# Side-chain swaps in a minibinder against HypA

Target, hydrogenase maturation factor HypA from Chloroflexota: MHELAIAQGIAEAVDAQAQNHQATHVRDIHLQIGEAQGVVNDSLTFCFEMVASLYPLLEGSRLSIEFIPYRARCQHCASEFTVINFIRQCPACQGWETEIISGTEMQIVDIEIDTTMQAEE

Starting minibinder, 75 residues: NRKRLRLDMRIVPRGGHNEERLEKLERKMEEKVERKGDEKTREMLRRFRRLMEEEMEDEEDYYAEEIEVEEVEID

Here is the predicted structure of the unmutated complex.
């Protein structure tokens, strides 16, 4: 679903950064993705492999995904809880006034690249 | 030589027409098939087209916002 569009955005961004740093290949791409984003790991990995094959610097690179739990805190009773099935209702008091603590992450953290040897200015 | 680059780039929706971007990507894959013509590339195009048929609506594209880039040591 969204995984193809996400994969394309990642590939475009990483390719640009790799070129800006004179990479000869990107080996690994480290992502943090919050579980509140609803991204399926196998789907994103498959879509990325397909999209990356169109970018010579990215073909064969590894996608390393760190999933961050979807957690919230109740504003009425201060209970912290893991959100289940995207239902952000406090399990202690059944209130709906809850704020997200984690799980909305969607970012490229770092990449590992190969470069030519270096006398850069 | 190996380097690790810290990017800290947020992936955000772009609010564009997803169909046009997918069609452009398909054309790039078709061009690759015409140039190389191997079975791996043809299979990739077939799978891409199947995926397109399943996702042919959403207006969202994604891009990454740059925050800060720095070189870190290999662990």

The site has two parts. Binder residues 1–11 pair backbone to backbone with the target strand running from M106 to T115. The binder's helices cover a largely hydrophobic helical face that includes target L4, F46, M50 and L54. All structures and binding outcomes here are computed, not measured.

## Mutant 1: R4→K, L5→K, F48→Y

Binder R4 forms salt bridges with target D110 and E112, L5 rests on target H21, I111 and I113, and F48 on target L4 and M50. With these swaps, the binder is predicted to bind as before. The salt bridges and I111 packing go, and Y48 only grazes its partners. Surviving backbone pairing may explain the tolerance.

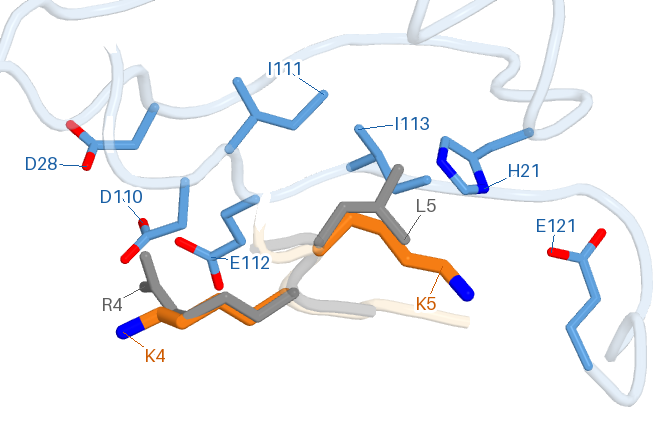
L5→K and R4→K near target H21, D110, I111, E112 and I113, with old side chains gray, new ones orange and target residues blue. In every panel, a dashed line is a polar contact in that particular model; a bond that most other predictions lack is treated as absent in the text.

## Mutant 2: M9→A, M44→W

Binder M9 touches target A13 and Q17, and M44 touches target M50 and S53. Predicted binding resembles that of the starting design. A9 keeps only its backbone bond to target I108, while W44 lies on target F46 and M50. Gains and losses may cancel.

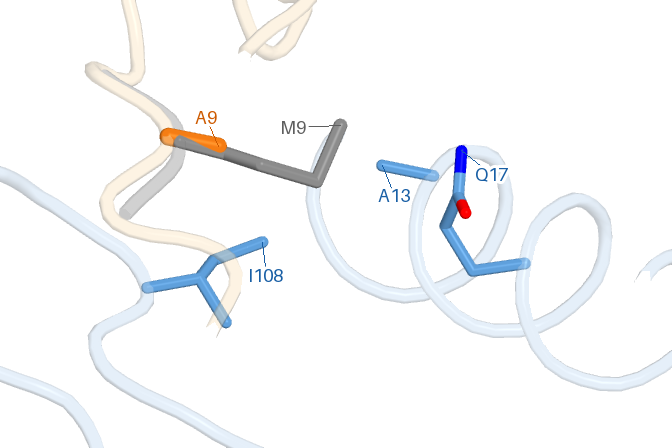
M9→A beside target A13, Q17 and I108.

## Mutant 3: L5→K, L22→A

Binder L5 lies against target H21, I111 and I113, and L22, in the first helix, against target L4. Modelled binding holds. A22 makes little contact, while K5 still reaches target H21 and I113, probably through the hydrocarbon stretch of its side chain.

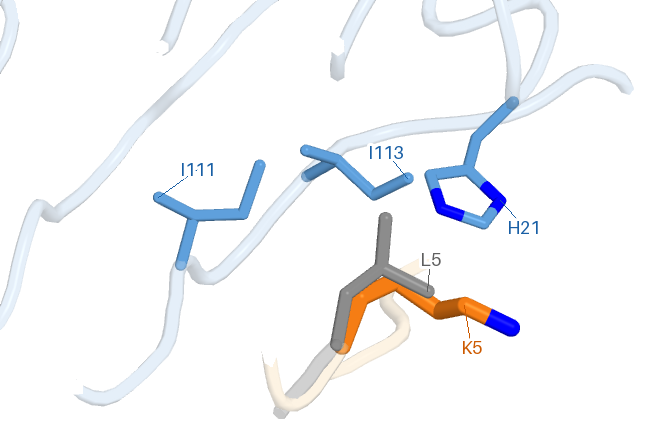
L5→K beside target H21, I111 and I113.

## Mutant 4: D8→N, D58→S, Y62→F

Binder D8 makes backbone bonds to target I108 and V109, D58 grazes target H2, and Y62 covers target A5 and I6. Compared with the start, this mutant shows no change in predicted affinity. S58 has no stable partner, N8 keeps the backbone bonds, and F62 adds target H2. The swaps at 8 and 62 seem to preserve the parts that make contact.

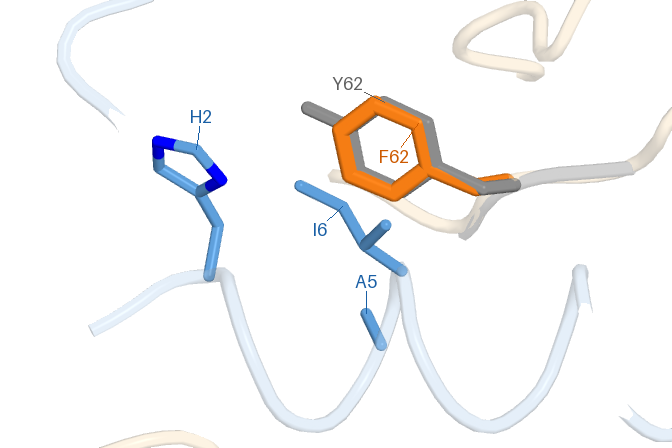
Y62→F beside target H2, A5 and I6.

## Mutant 5: M9→A

Binder M9, on the second strand, reaches target A13 and Q17. With alanine there, computed recognition is about equal to that of the start. Those contacts vanish, but new ones, including binder L7 on target I108 and binder I67 on target Q17, may compensate.

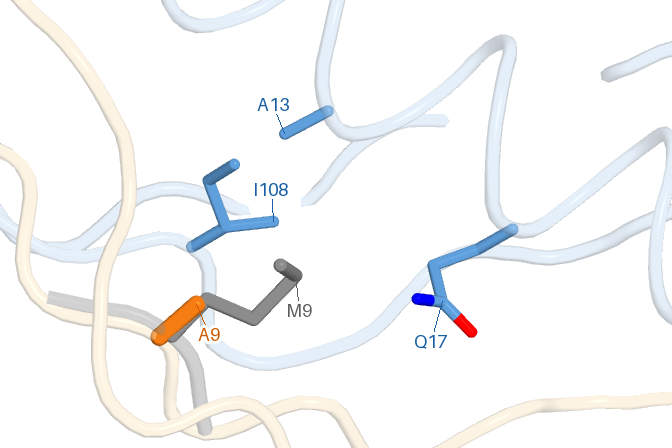
M9→A with target A13, Q17 and I108.

## Mutant 6: D58→S

Binder D58, in the second helix, only brushes target H2. With serine in its place, predicted affinity holds steady. S58 skims target M1, suggesting that the position contributes little in this design. The start remains the best design so far.

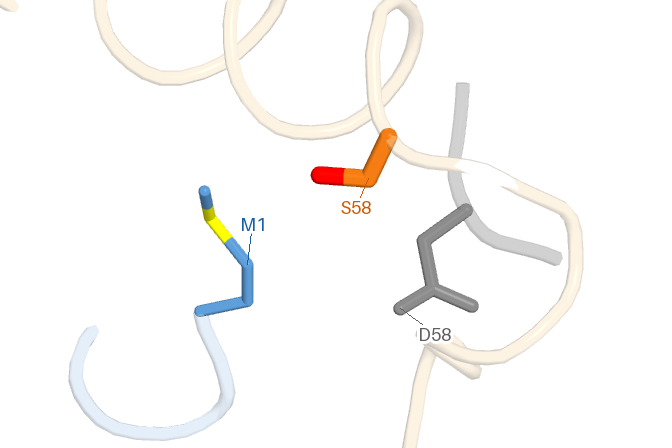
D58→S near target M1, with the old binder laid onto the new pose.

## Mutant 7: M9→A, F48→M

Binder M9 contacts target A13 and Q17, and F48, in the second helix, contacts target L4 and M50. The binder is now predicted to bind more readily, and both swaps carry forward.

M48 touches the target only lightly, but binder L25 gains target L4 and binder K32 gains target L54. Since M9→A alone is neutral, F48→M appears responsible, by itself or in combination. A flexible side chain may let the helices settle better than a rigid ring does.

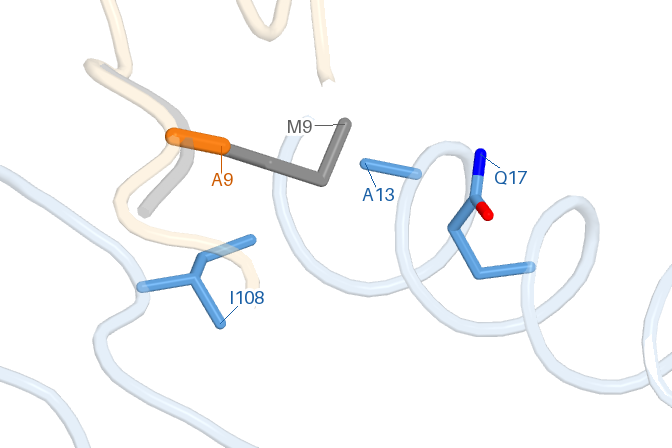
M9→A near target A13, Q17 and I108.

## Mutant 8: R21→L, E60→K

Binder R21 forms a salt bridge with target E12, and E60 brushes target H2 and A5. Predicted binding trails that of the best design so far. L21 touches target Q8, K60 has no lasting contact, and binder M29 and K32 leave target L54. Losing the charge pair is a plausible cause, though neither swap is isolated.

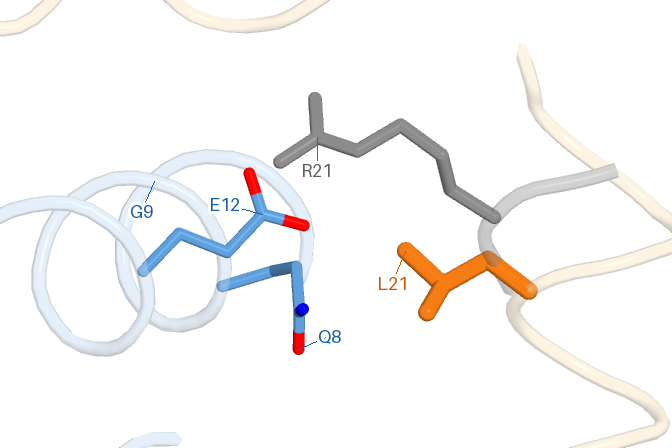
R21→L beside target Q8, G9 and E12.

## Mutant 9: E60→I

Binder E60, on the third strand, sits at the fringe of target H2 and A5. Modelled binding improves, and I60 is kept. Isoleucine itself makes scant contact, but binder D58 now hydrogen-bonds to target H2 and binder L51 meets target L4. The benefit therefore looks indirect.

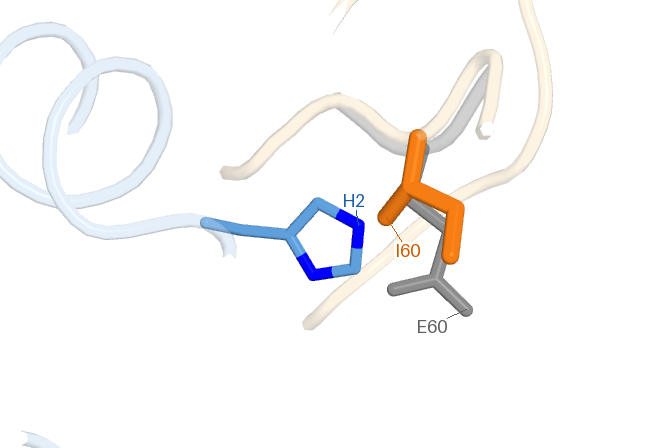
E60→I near target H2.

## Mutant 10: M44→W, D58→G

Binder M44 lies on target E49 and M50, and D58 bonds to and rests against target H2. Against the best design so far, this mutant shows a loss of predicted affinity. W44 touches target M50 and L54 and hydrogen-bonds to S53, whereas G58 loses hold of the target. Glycine, which also tends to destabilize helices, is the likelier cause.

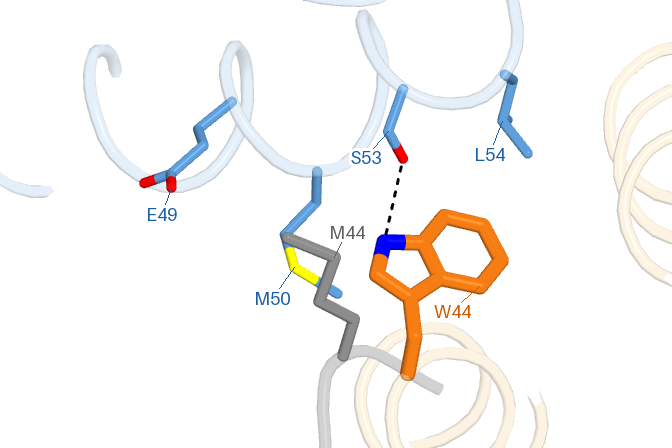
M44→W among target E49, M50, S53 and L54.

## Mutant 11: K3→L, R4→H, R47→M

Binder K3 touches target I113 and T115, R4 pairs with target D110 and E112, and R47 leans on target F46. Computed recognition is poorer than in the best design so far. L3 and M47 keep their partners, while H4 trades the salt bridges for a hydrogen bond to target D110. Mutant 1 loses those bridges without penalty, so the contacts leave the cause unclear.

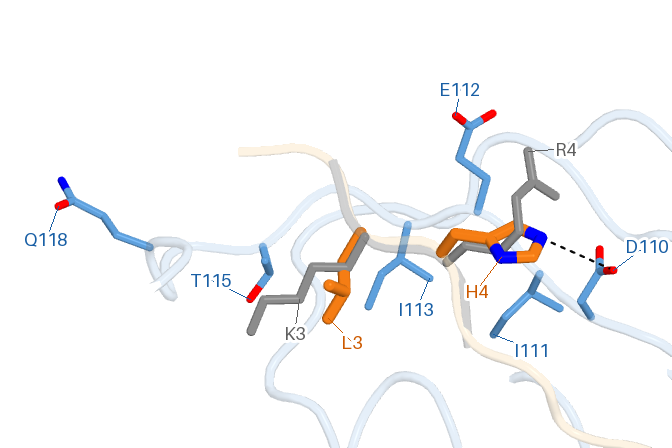
K3→L and R4→H along target D110, E112, I113 and T115.

## Mutant 12: K28→M

Binder K28, in the first helix, rests on target L54. With methionine there, expected affinity holds steady, and the swap is not kept. M28 makes the same contact, apparently doing no more than lysine's hydrocarbon stem.

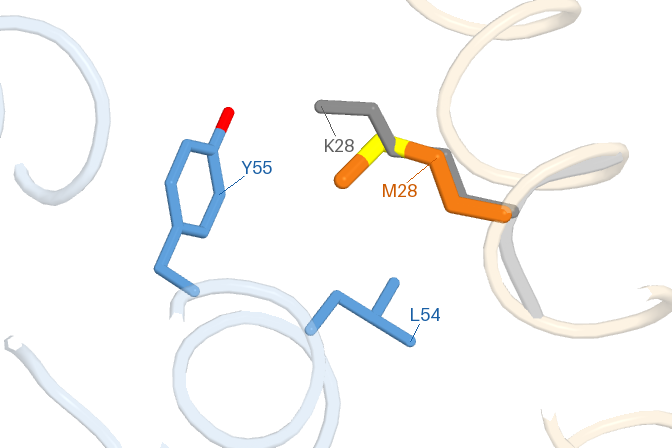
K28→M beside target L54 and Y55.

## Mutant 13: L22→F, K28→M, M44→W

Binder L22 touches target L4, K28 touches target L54, and M44 touches target E49 and M50. The binder is predicted to bind more readily, and all three swaps carry forward.

Each side chain extends its reach: F22 to target A5, M28 to target Y55, and W44 to target F46 and S53. Broader hydrophobic coverage probably helps, but no single swap can take the credit.

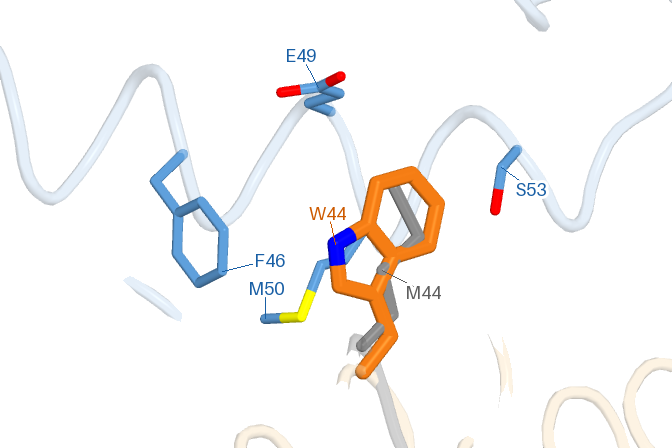
M44→W among target F46, E49, M50 and S53.

## Mutant 14: L51→I, D58→S, D61→Y

Binder L51 contacts target L4, D58 holds target H2, and D61 grazes target A5. Predicted binding falls behind that of the best design so far. I51 keeps its contact and Y61 finds no stable partner. S58 hydrogen-bonds to target H2 but no longer nestles against it, which may contribute.

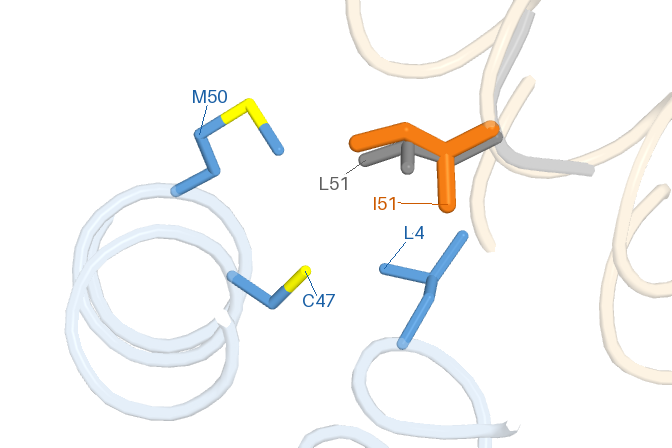
L51→I near target L4, C47 and M50.

## Mutant 15: L25→M, D58→S

Binder L25 sits among target L4, Q8, V51 and L54, and D58 against target H2. Modelled binding worsens sharply. M25 loses target V51 and L54, S58 retains only its hydrogen bond, and binder F22 leaves target L4 and A5. The first helix seems less well seated, though either swap could be responsible.

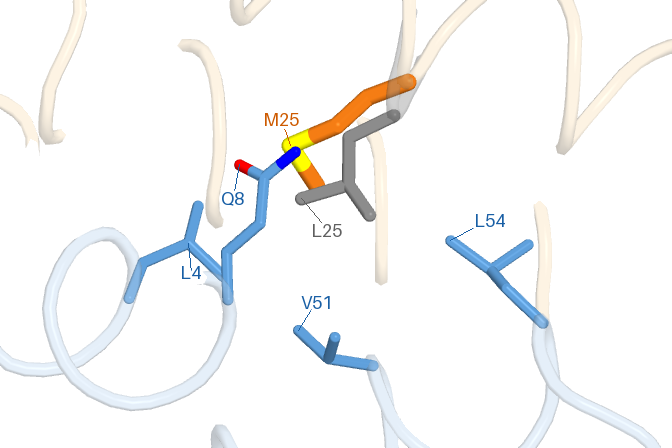
L25→M among target L4, Q8, V51 and L54.

## Mutant 16: D58→S

Binder D58 both presses against and hydrogen-bonds to target H2. Compared with the best design so far, the mutant shows a large loss of predicted affinity. S58 hardly reaches H2, binder F22 loses target A5, and binder L25 loses target L4.

The same swap is neutral in mutant 6, so aspartate seems to matter once it engages the histidine. This swap could by itself account for the losses in mutants 14 and 15.

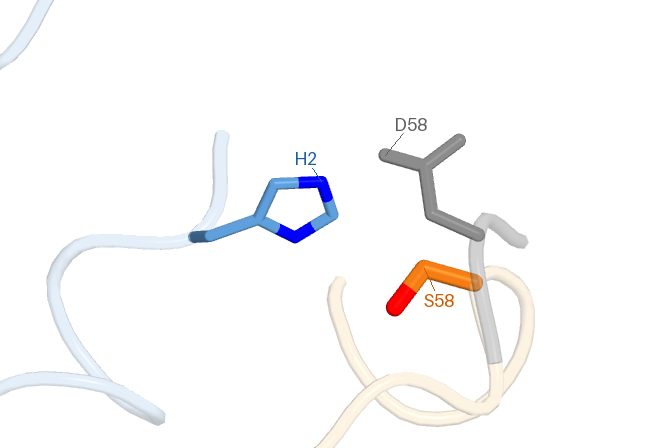
D58→S beside target H2.

## Mutant 17: L7→M, L25→M, D58→S

Binder L7, in a loop, touches target Q17 and I108, L25 spans target L4, Q8, V51 and L54, and D58 holds target H2. Computed recognition is far poorer than in the best design so far. M7 adds target I111, but M25 again loses target V51 and L54, and binder R21 loses its bridge to target E12. S58 keeps the hydrogen bond, which is evidently not enough here.

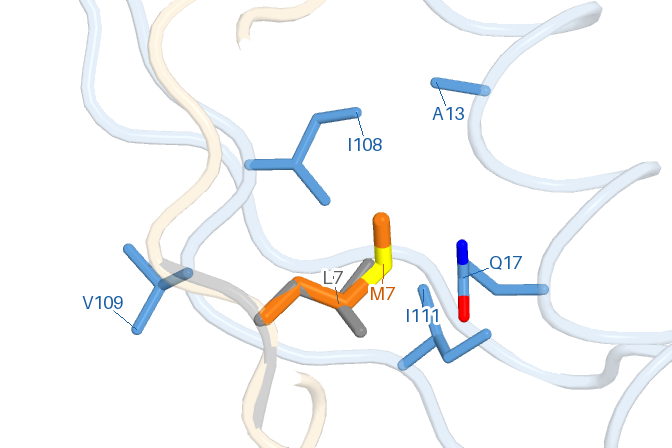
L7→M near target Q17, I108, V109 and I111.

## Mutant 18: N1→H, L5→A, L7→E

Binder N1 touches target M117, L5 covers target H21, I111 and I113, and L7 meets target Q17 and I108. With these swaps, predicted affinity falls steeply.

Backbone pairing survives, but H1 loses target M117, binder A5 loses its packing against both isoleucines, and binder D58 releases target H2. E7 hydrogen-bonds to target H21 yet brings a negative charge against target I108, I111 and the acidic D110. Thinner packing and a poorly placed charge may both contribute.

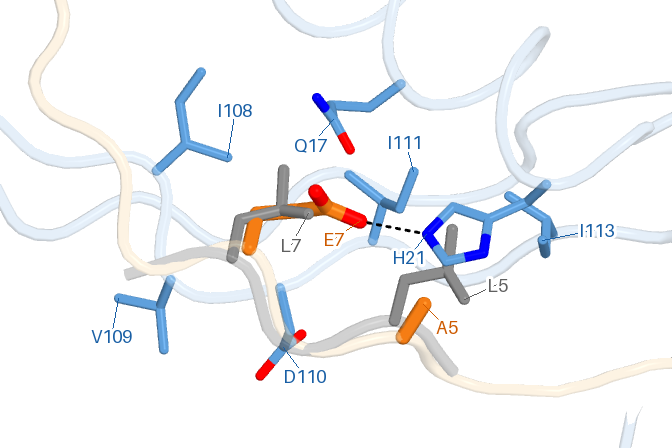
L7→E and L5→A near target Q17, H21, I108, D110, I111 and I113.

## The final design

Mutant 13 is the best overall, with predicted binding far better than the start. It carries M9→A, L22→F, K28→M, M44→W, F48→M and E60→I.

Final sequence: NRKRLRLDARIVPRGGHNEERFEKLERMMEEKVERKGDEKTREWLRRMRRLMEEEMEDEIDYYAEEIEVEEVEID

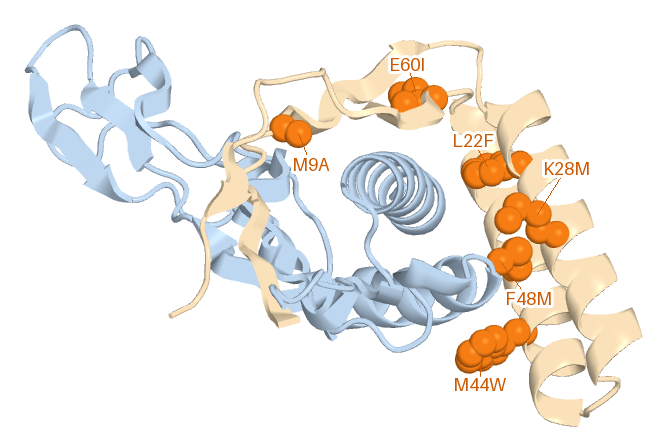
The final complex, with the target pale blue, the binder pale orange and side chains that differ from the start as orange spheres.

## What HypA wants from a binder

Along the target strand, the predictions favor backbone pairing supported by nonpolar side chains at binder L5, L7 and I11, although I11 is never varied. Lysine is tolerated at position 5, and alanine suffices at 9.

On the helical face, they favor broad hydrophobic coverage. Binder F22, L25 and M28 stretch from target L4 to Y55, W44 covers target F46 and M50, and methionine is preferred to a ring at 48.

At the edges, they favor binder R21 opposite target E12 and binder D58 against target H2, with isoleucine replacing glutamate nearby at 60.

The clearest swap to avoid is D58→S once the aspartate engages the target. The predictions also disfavor R21→L with E60→K, the K3→L, R4→H and R47→M set, and the set that shortens L5 and makes position 7 acidic, though those warnings rest on combined swaps.